Side chain swaps in a minibinder for a bacterial DUF2442 protein

The surface this binder covers, on a bacterial DUF2442 domain-containing protein, is built mostly from helices and loops. One part is greasy, with methionines and a tryptophan, while the loops beside it carry acidic side chains. The binder is a 93-residue miniprotein that meets this surface with its strands, its loops and its second helix.

Target sequence: MFHEIYTVSDFEVVAPYTLRIRFNDDSVKRIDFWPMLRGELYGPLRDLDFFNQVRLDADAGTLVWPNEADFDPATLHDWDSVGEAMIAMANSWPEPHRHNDASTTQTDLHEQNAIY

Starting binder sequence: SKERVEEIREKVEELFEELKEDAKEQLGKKSPFPLRAIMYVTEDAVLLRFSAGPVSIGIRIKNPLEYEDIDEILEEIREKFEKILKLILKQFQ

Every structure and binding outcome here is computed, and none is measured. Each mutant makes one swap in the template, meaning the best design so far, and is compared with it.

1. The binder's Arg49, on the second strand, forms a salt bridge with target Asp70 and rests against Asp72 and Pro73. Is the Arg49 to Val mutant a weaker or stronger partner for the target? Far weaker, the prediction says. No reliable bound arrangement emerges, so there are no new contacts to read. This template may depend on its charge pair with Asp70, or a branched, greasy valine may suit the acidic surroundings poorly.

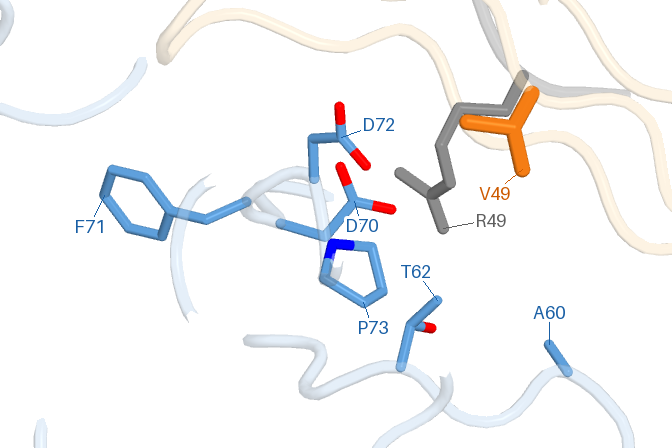
Arg49 to Val, with the old side chain in gray, the new one in orange, and target residues including Asp70, Asp72 and Pro73 in blue. Dashes in these pictures mark polar contacts in a single prediction; the text counts only contacts that most of the models share.

2. Ile84, on the binder's second helix, only grazes target Leu41 and Glu68. Does swapping Ile84 to Lys do anything to binding at all? Yes, it is predicted to strengthen it. The lysine forms a salt bridge with target Asp70, probably turning a nearly idle position into a useful charge pair. Lys84 joins the template.

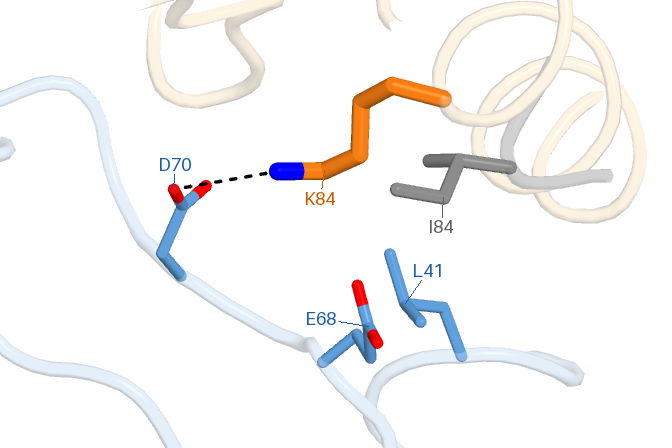
Ile84 to Lys, with target Leu41, Glu68 and Asp70.

3. Further along that helix, Lys90 lies against target Glu40. If the Lys90 to Glu mutant were made, would it lose grip on the target? Yes, its grip is expected to loosen. The new glutamate puts a negative charge close to Glu40, and repulsion between them is the likely cost.

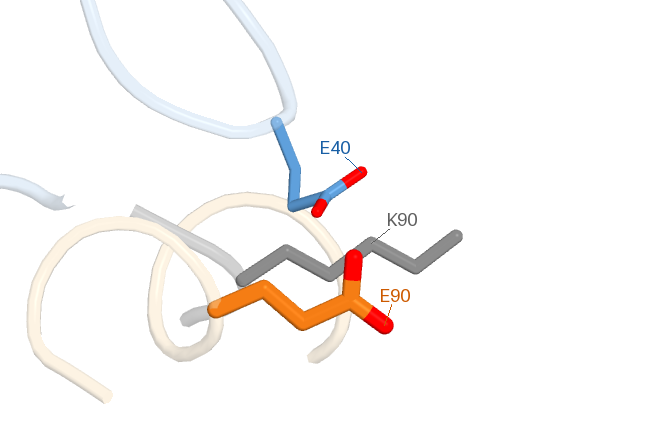
Lys90 to Glu, with target Glu40.

4. Pro54, in a binder loop, nestles among target Met36, Met86, Met89 and Trp93, while its backbone hydrogen bonds to that of Asp72. Does Pro54 to His make a weaker or stronger partner? Weaker, by the prediction. Histidine keeps the backbone bond and much of the packing, but trades Met89 for Phe71 and Thr75. A larger, more polar ring probably fits this greasy pocket less well than compact, rigid proline.

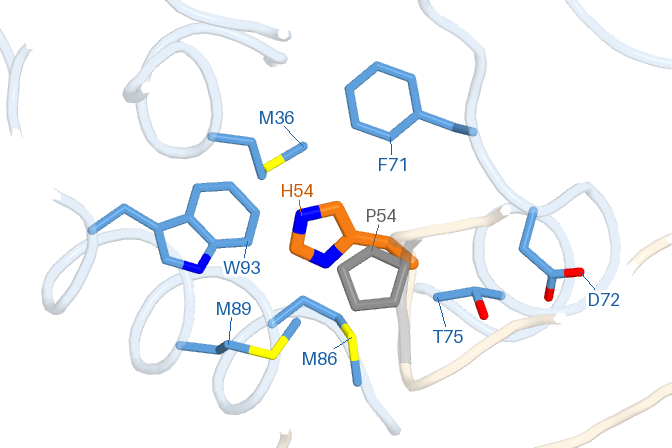
Pro54 to His, with target residues including Met36, Phe71, Thr75, Met86, Met89 and Trp93.

5. Ala52, on the binder's second strand, brushes target Met89. Does Ala52 to Pro affect binding at all? Yes, modelled binding weakens. Proline makes no lasting contact with the target, but there is little contact to lose. More likely its restricted backbone and missing amide hydrogen disturb the strand leading into the Pro54 loop.

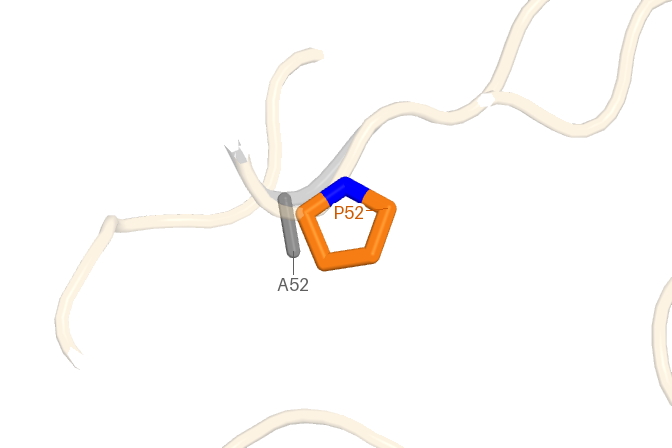
Ala52 to Pro, with no target residue near enough to draw.

6. Arg36, on the binder's first strand, has no regular partner on the target. Would the Arg36 to Phe mutant lose grip? Yes, its predicted grip loosens. The ring only skims target His3, and the contacts don't explain the loss.

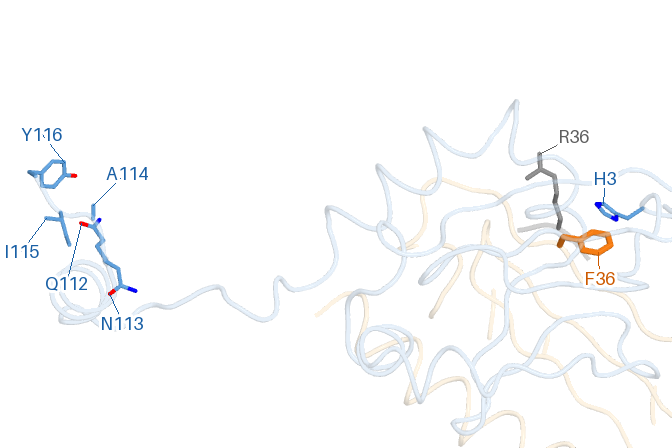
Arg36 to Phe, with target His3 and the stretch from Gln112 to Tyr116.

7. In the current template, binder Arg49 hydrogen bonds to the backbone of target Ala60 and leans on Pro73. Is the Arg49 to Phe mutant a weaker or stronger partner? Weaker, it appears from the model. Phenylalanine lies against target Asp72 and Pro73 but cannot make the hydrogen bond. A greasy side chain may be an awkward neighbour for the charged aspartate, which prefers water or polar partners.

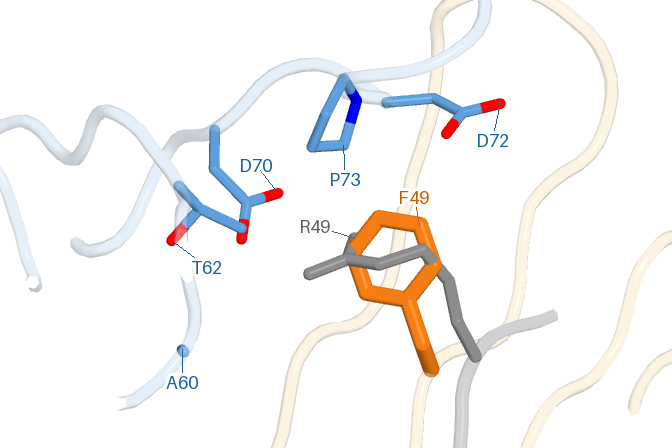
Arg49 to Phe, with target Ala60, Thr62, Asp70, Asp72 and Pro73.

8. Binder Pro54 still sits among the target's methionines and Trp93. Does Pro54 to Lys do anything to binding? Yes, it is predicted to weaken it severely. The binder can no longer be placed on the target with confidence. As with histidine, the loop loses proline's stiffness, and burying a full charge in a greasy pocket probably adds a heavier penalty.

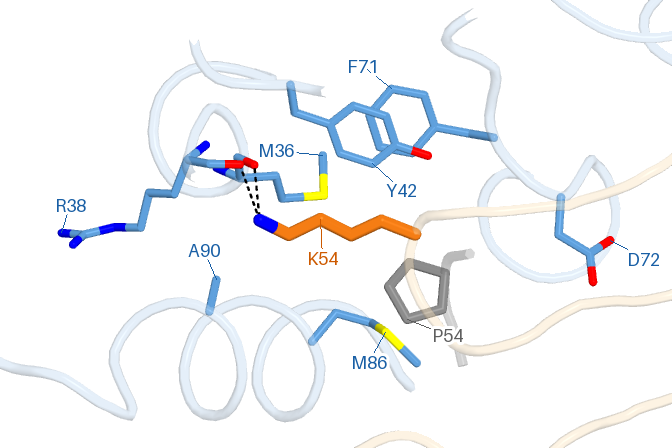
Pro54 to Lys, with target residues including Met36, Tyr42, Phe71, Asp72 and Met86.

9. Phe92, near the end of the binder's second helix, touches target Met89 and Trp93. If Phe92 to Tyr were made, would the binder lose grip? No, its computed grip stays about the same. Tyrosine meets the same residues, which suggests that the ring does the work and the added hydroxyl matters little. The template keeps Phe92.

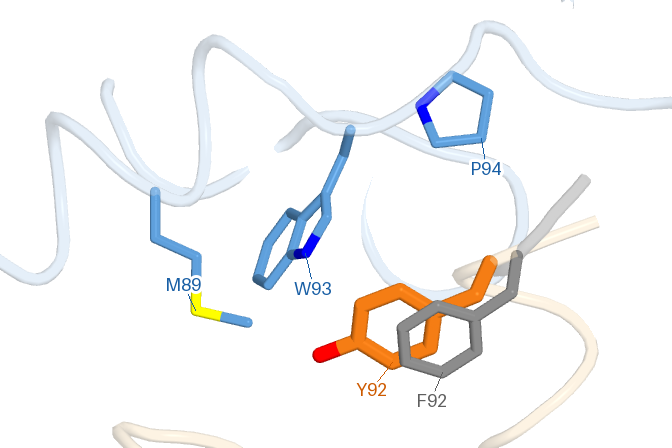
Phe92 to Tyr, with target Met89, Trp93 and Pro94.

10. Val55, on the binder's third strand, sits against target Tyr42 and Trp93. Is the Val55 to Leu mutant a weaker or stronger partner? Stronger, according to the prediction. Leucine touches the same aromatic rings, and its longer reach may fill the space beside them better. A salt bridge also appears between binder Lys83 and target Glu68 and could contribute. Leu55 is carried forward.

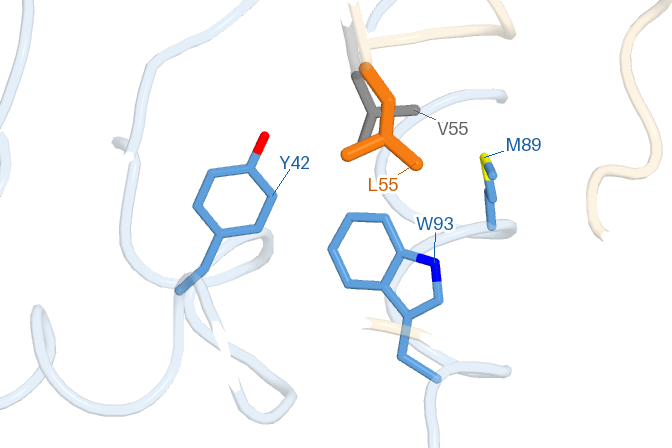
Val55 to Leu, with target Tyr42, Met89 and Trp93.

11. With Leu55 in place, binder Phe92 rests on target Met89. Does Phe92 to Arg change binding at all? Yes, predicted binding falls sharply. Arginine finds no stable contact. Binder Gly53 and Pro54 lose their backbone hydrogen bonds to target Thr75 and Asp72, and binder Gln91 leaves Trp93. New contacts, from Arg49 to target Asp72 and from Pro54 to target Tyr42, do not compensate. A charge at this greasy edge seems to shift how the binder sits.

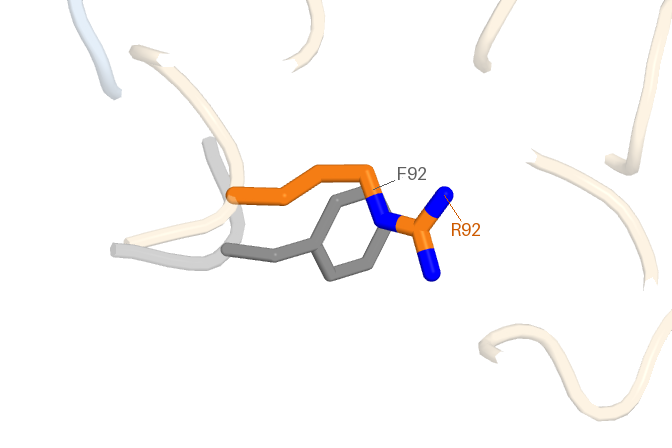
Phe92 to Arg, with the old binder laid onto the new pose and no target residue near enough to draw.

12. The template therefore keeps Phe92 against target Met89. Would the Phe92 to Leu mutant lose grip? Yes, its grip is expected to loosen. Leucine settles on target Trp93 instead, while binder Arg60 picks up contact with target Ala60. Being hydrophobic is apparently not enough here, and a broad, flat ring may be needed to reach Met89.

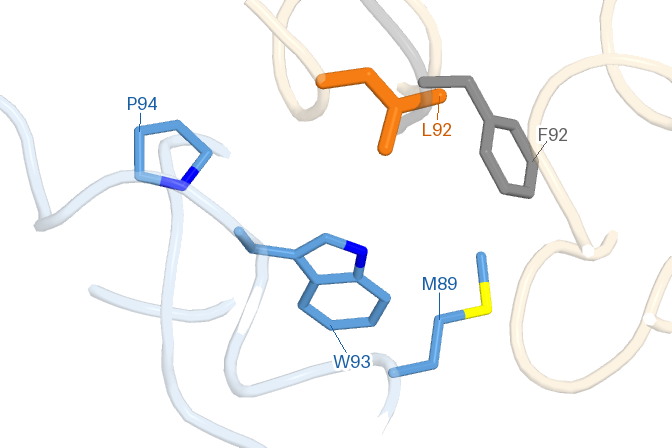
Phe92 to Leu, with target Met89, Trp93 and Pro94.

13. Binder Lys84 holds its salt bridge with target Asp70. Does Lys84 to Gln make a weaker or stronger partner? Weaker, in the model. Glutamine is long and polar but uncharged, and it hardly meets Asp70. With both isoleucine and glutamine trailing lysine, the positive charge looks like the useful feature.

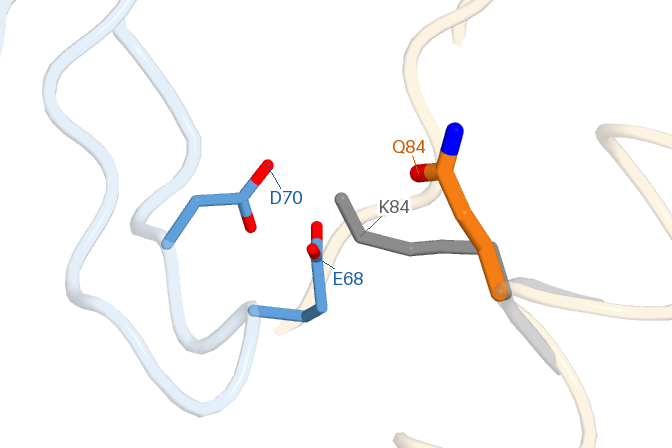
Lys84 to Gln, with target Glu68 and Asp70.

14. Binder Arg49 still bonds to the backbone of target Ala60 and touches Pro73. Does Arg49 to Ser do anything to binding? Not really, it is predicted to be about neutral. Serine makes no lasting target contact, and binder Ser51 loses its hydrogen bond to target Asp72. Arginine's contacts thus seem dispensable in this template. A small polar group may be tolerated where greasy valine and phenylalanine are not, though those swaps use earlier templates. Arg49 stays.

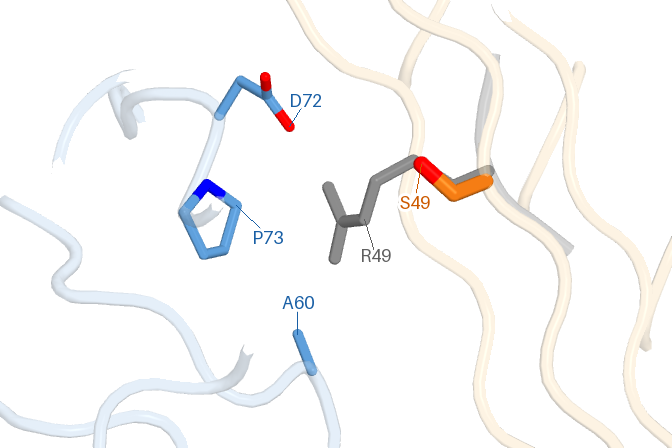
Arg49 to Ser, with target Ala60, Asp72 and Pro73.

15. Binder Ala52 has only its glancing contact with target Met89. If the Ala52 to Met mutant were made, would it lose grip? No, its modelled grip is about the same. Methionine does not engage the target. Binder Arg60 gains a hydrogen bond to the backbone of target Ala58, while binder Lys83 and Leu87 let go of Glu68 and Leu41. Next to the proline result, this suggests that backbone shape matters more here than side chain size. The template keeps Ala52.

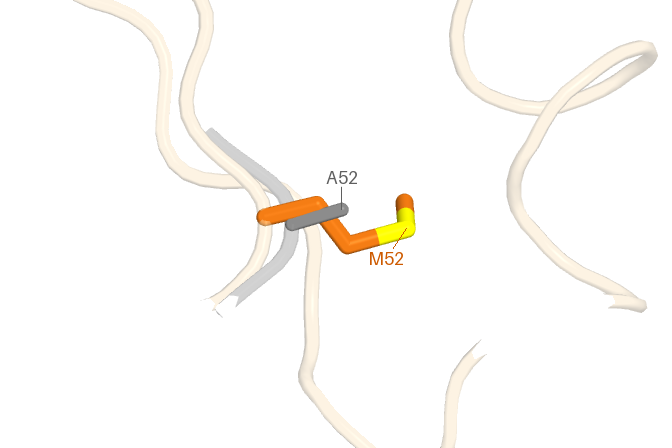
Ala52 to Met, with no target residue near enough to draw.

16. Back at the helix end, binder Phe92 lies on target Met89. Is the Phe92 to Asn mutant a weaker or stronger partner? Much weaker, the prediction says. Asparagine only skims target Trp93 and Pro94, binder Gly53 loses its hydrogen bond to Thr75, and binder Leu55 comes off Tyr42. A small polar side chain probably cannot cover this greasy patch, and neighbouring contacts suffer with it.

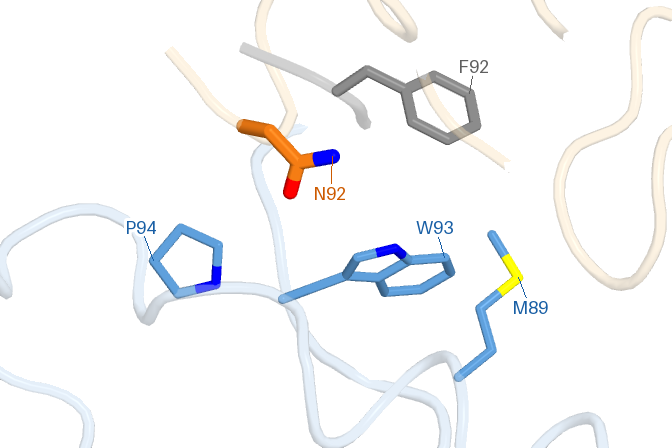
Phe92 to Asn, with target Met89, Trp93 and Pro94.

17. Next door, binder Gln91 hydrogen bonds to the backbone of target Arg38, Glu40 and Leu41, and tucks against Gly39, Leu41, Tyr42 and Trp93. Does Gln91 to Arg matter for binding? Yes, it is predicted to weaken it greatly, leaving no trustworthy model of the complex. Glutamine's amide both donates and accepts hydrogen bonds, which suits an exposed loop backbone. Arginine's side chain only donates, and is probably too long for the niche.

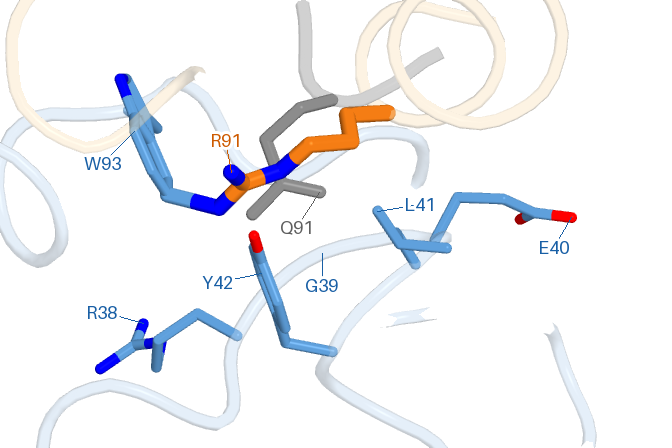
Gln91 to Arg, with target Arg38 through Tyr42 and Trp93.

18. Ser56, on the binder's third strand, touches target Asp72. Would the Ser56 to Tyr mutant lose grip? No, its predicted grip tightens a great deal. Tyrosine spreads across target Ala60, Thr62, Phe71, Asp72 and Pro73, and hydrogen bonds to the Ala60 backbone. Binder Arg49 leaves Pro73 to bond with target Thr7 and the backbone of Tyr6. The ring likely fills space that serine leaves empty, outweighing the lost bonds from binder Ser51 to Asp72 and from binder Lys83 to Glu68. Tyr56 joins the template.

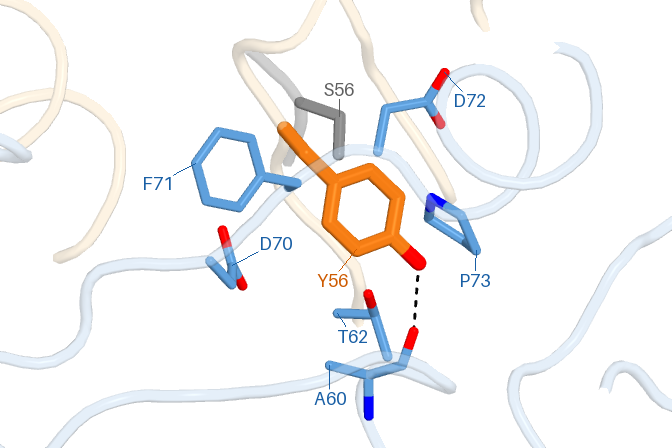
Ser56 to Tyr, with target Ala60, Thr62 and Asp70 through Pro73.

19. Ile59, on the same strand, makes only slight contact with target Asp59. Is the Ile59 to Asn mutant a weaker or stronger partner? Apparently neither, by the prediction. Asparagine is just as loosely engaged with Asp59, suggesting a peripheral position. Binder Arg60 gains contact with target Ala58, and binder Lys84 bonds to the backbone of Glu68, without clear benefit. Ile59 stays.

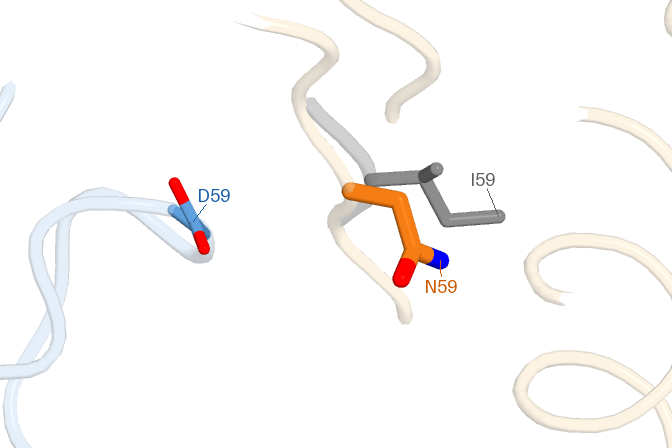
Binder Ile59 to Asn, with target Asp59.

The best design overall is mutant 18, which combines Ile84 to Lys, Val55 to Leu and Ser56 to Tyr. It is predicted to bind far better than the start, and its interface is modelled with confidence.

Final binder sequence: SKERVEEIREKVEELFEELKEDAKEQLGKKSPFPLRAIMYVTEDAVLLRFSAGPLYIGIRIKNPLEYEDIDEILEEIREKFEKKLKLILKQFQ

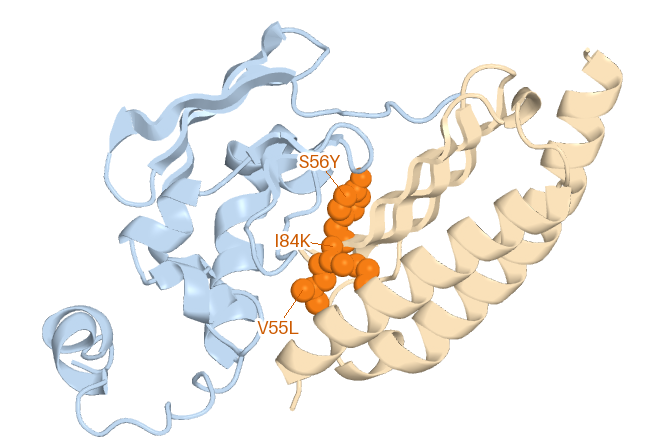
The whole final complex, with the target in pale blue, the binder in pale orange, and the changed side chains Leu55, Tyr56 and Lys84 as orange spheres.

So what does this target want from a binder? On the greasy patch around its methionines and Trp93, the predictions favor compact proline at binder position 54, leucine at 55 and an aromatic ring, Phe or Tyr, at 92. Binder Pro32 and Phe33 also cover this patch, though no swap tests them. Along the target's loops, they favor glutamine at 91 to bond with the backbone, lysine at 84 to pair with Asp70, and tyrosine at 56 to supply both broad packing and a hydrogen bond.

The predictions disfavor charged or polar replacements for Pro54 and non-aromatic ones for Phe92, along with arginine at 91 and a negative charge at 90 beside target Glu40. Binder positions 49, 52 and 59 allow some freedom, but greasy side chains at 49 and proline at 52 are best avoided, as is phenylalanine at 36, even though it hardly meets the target.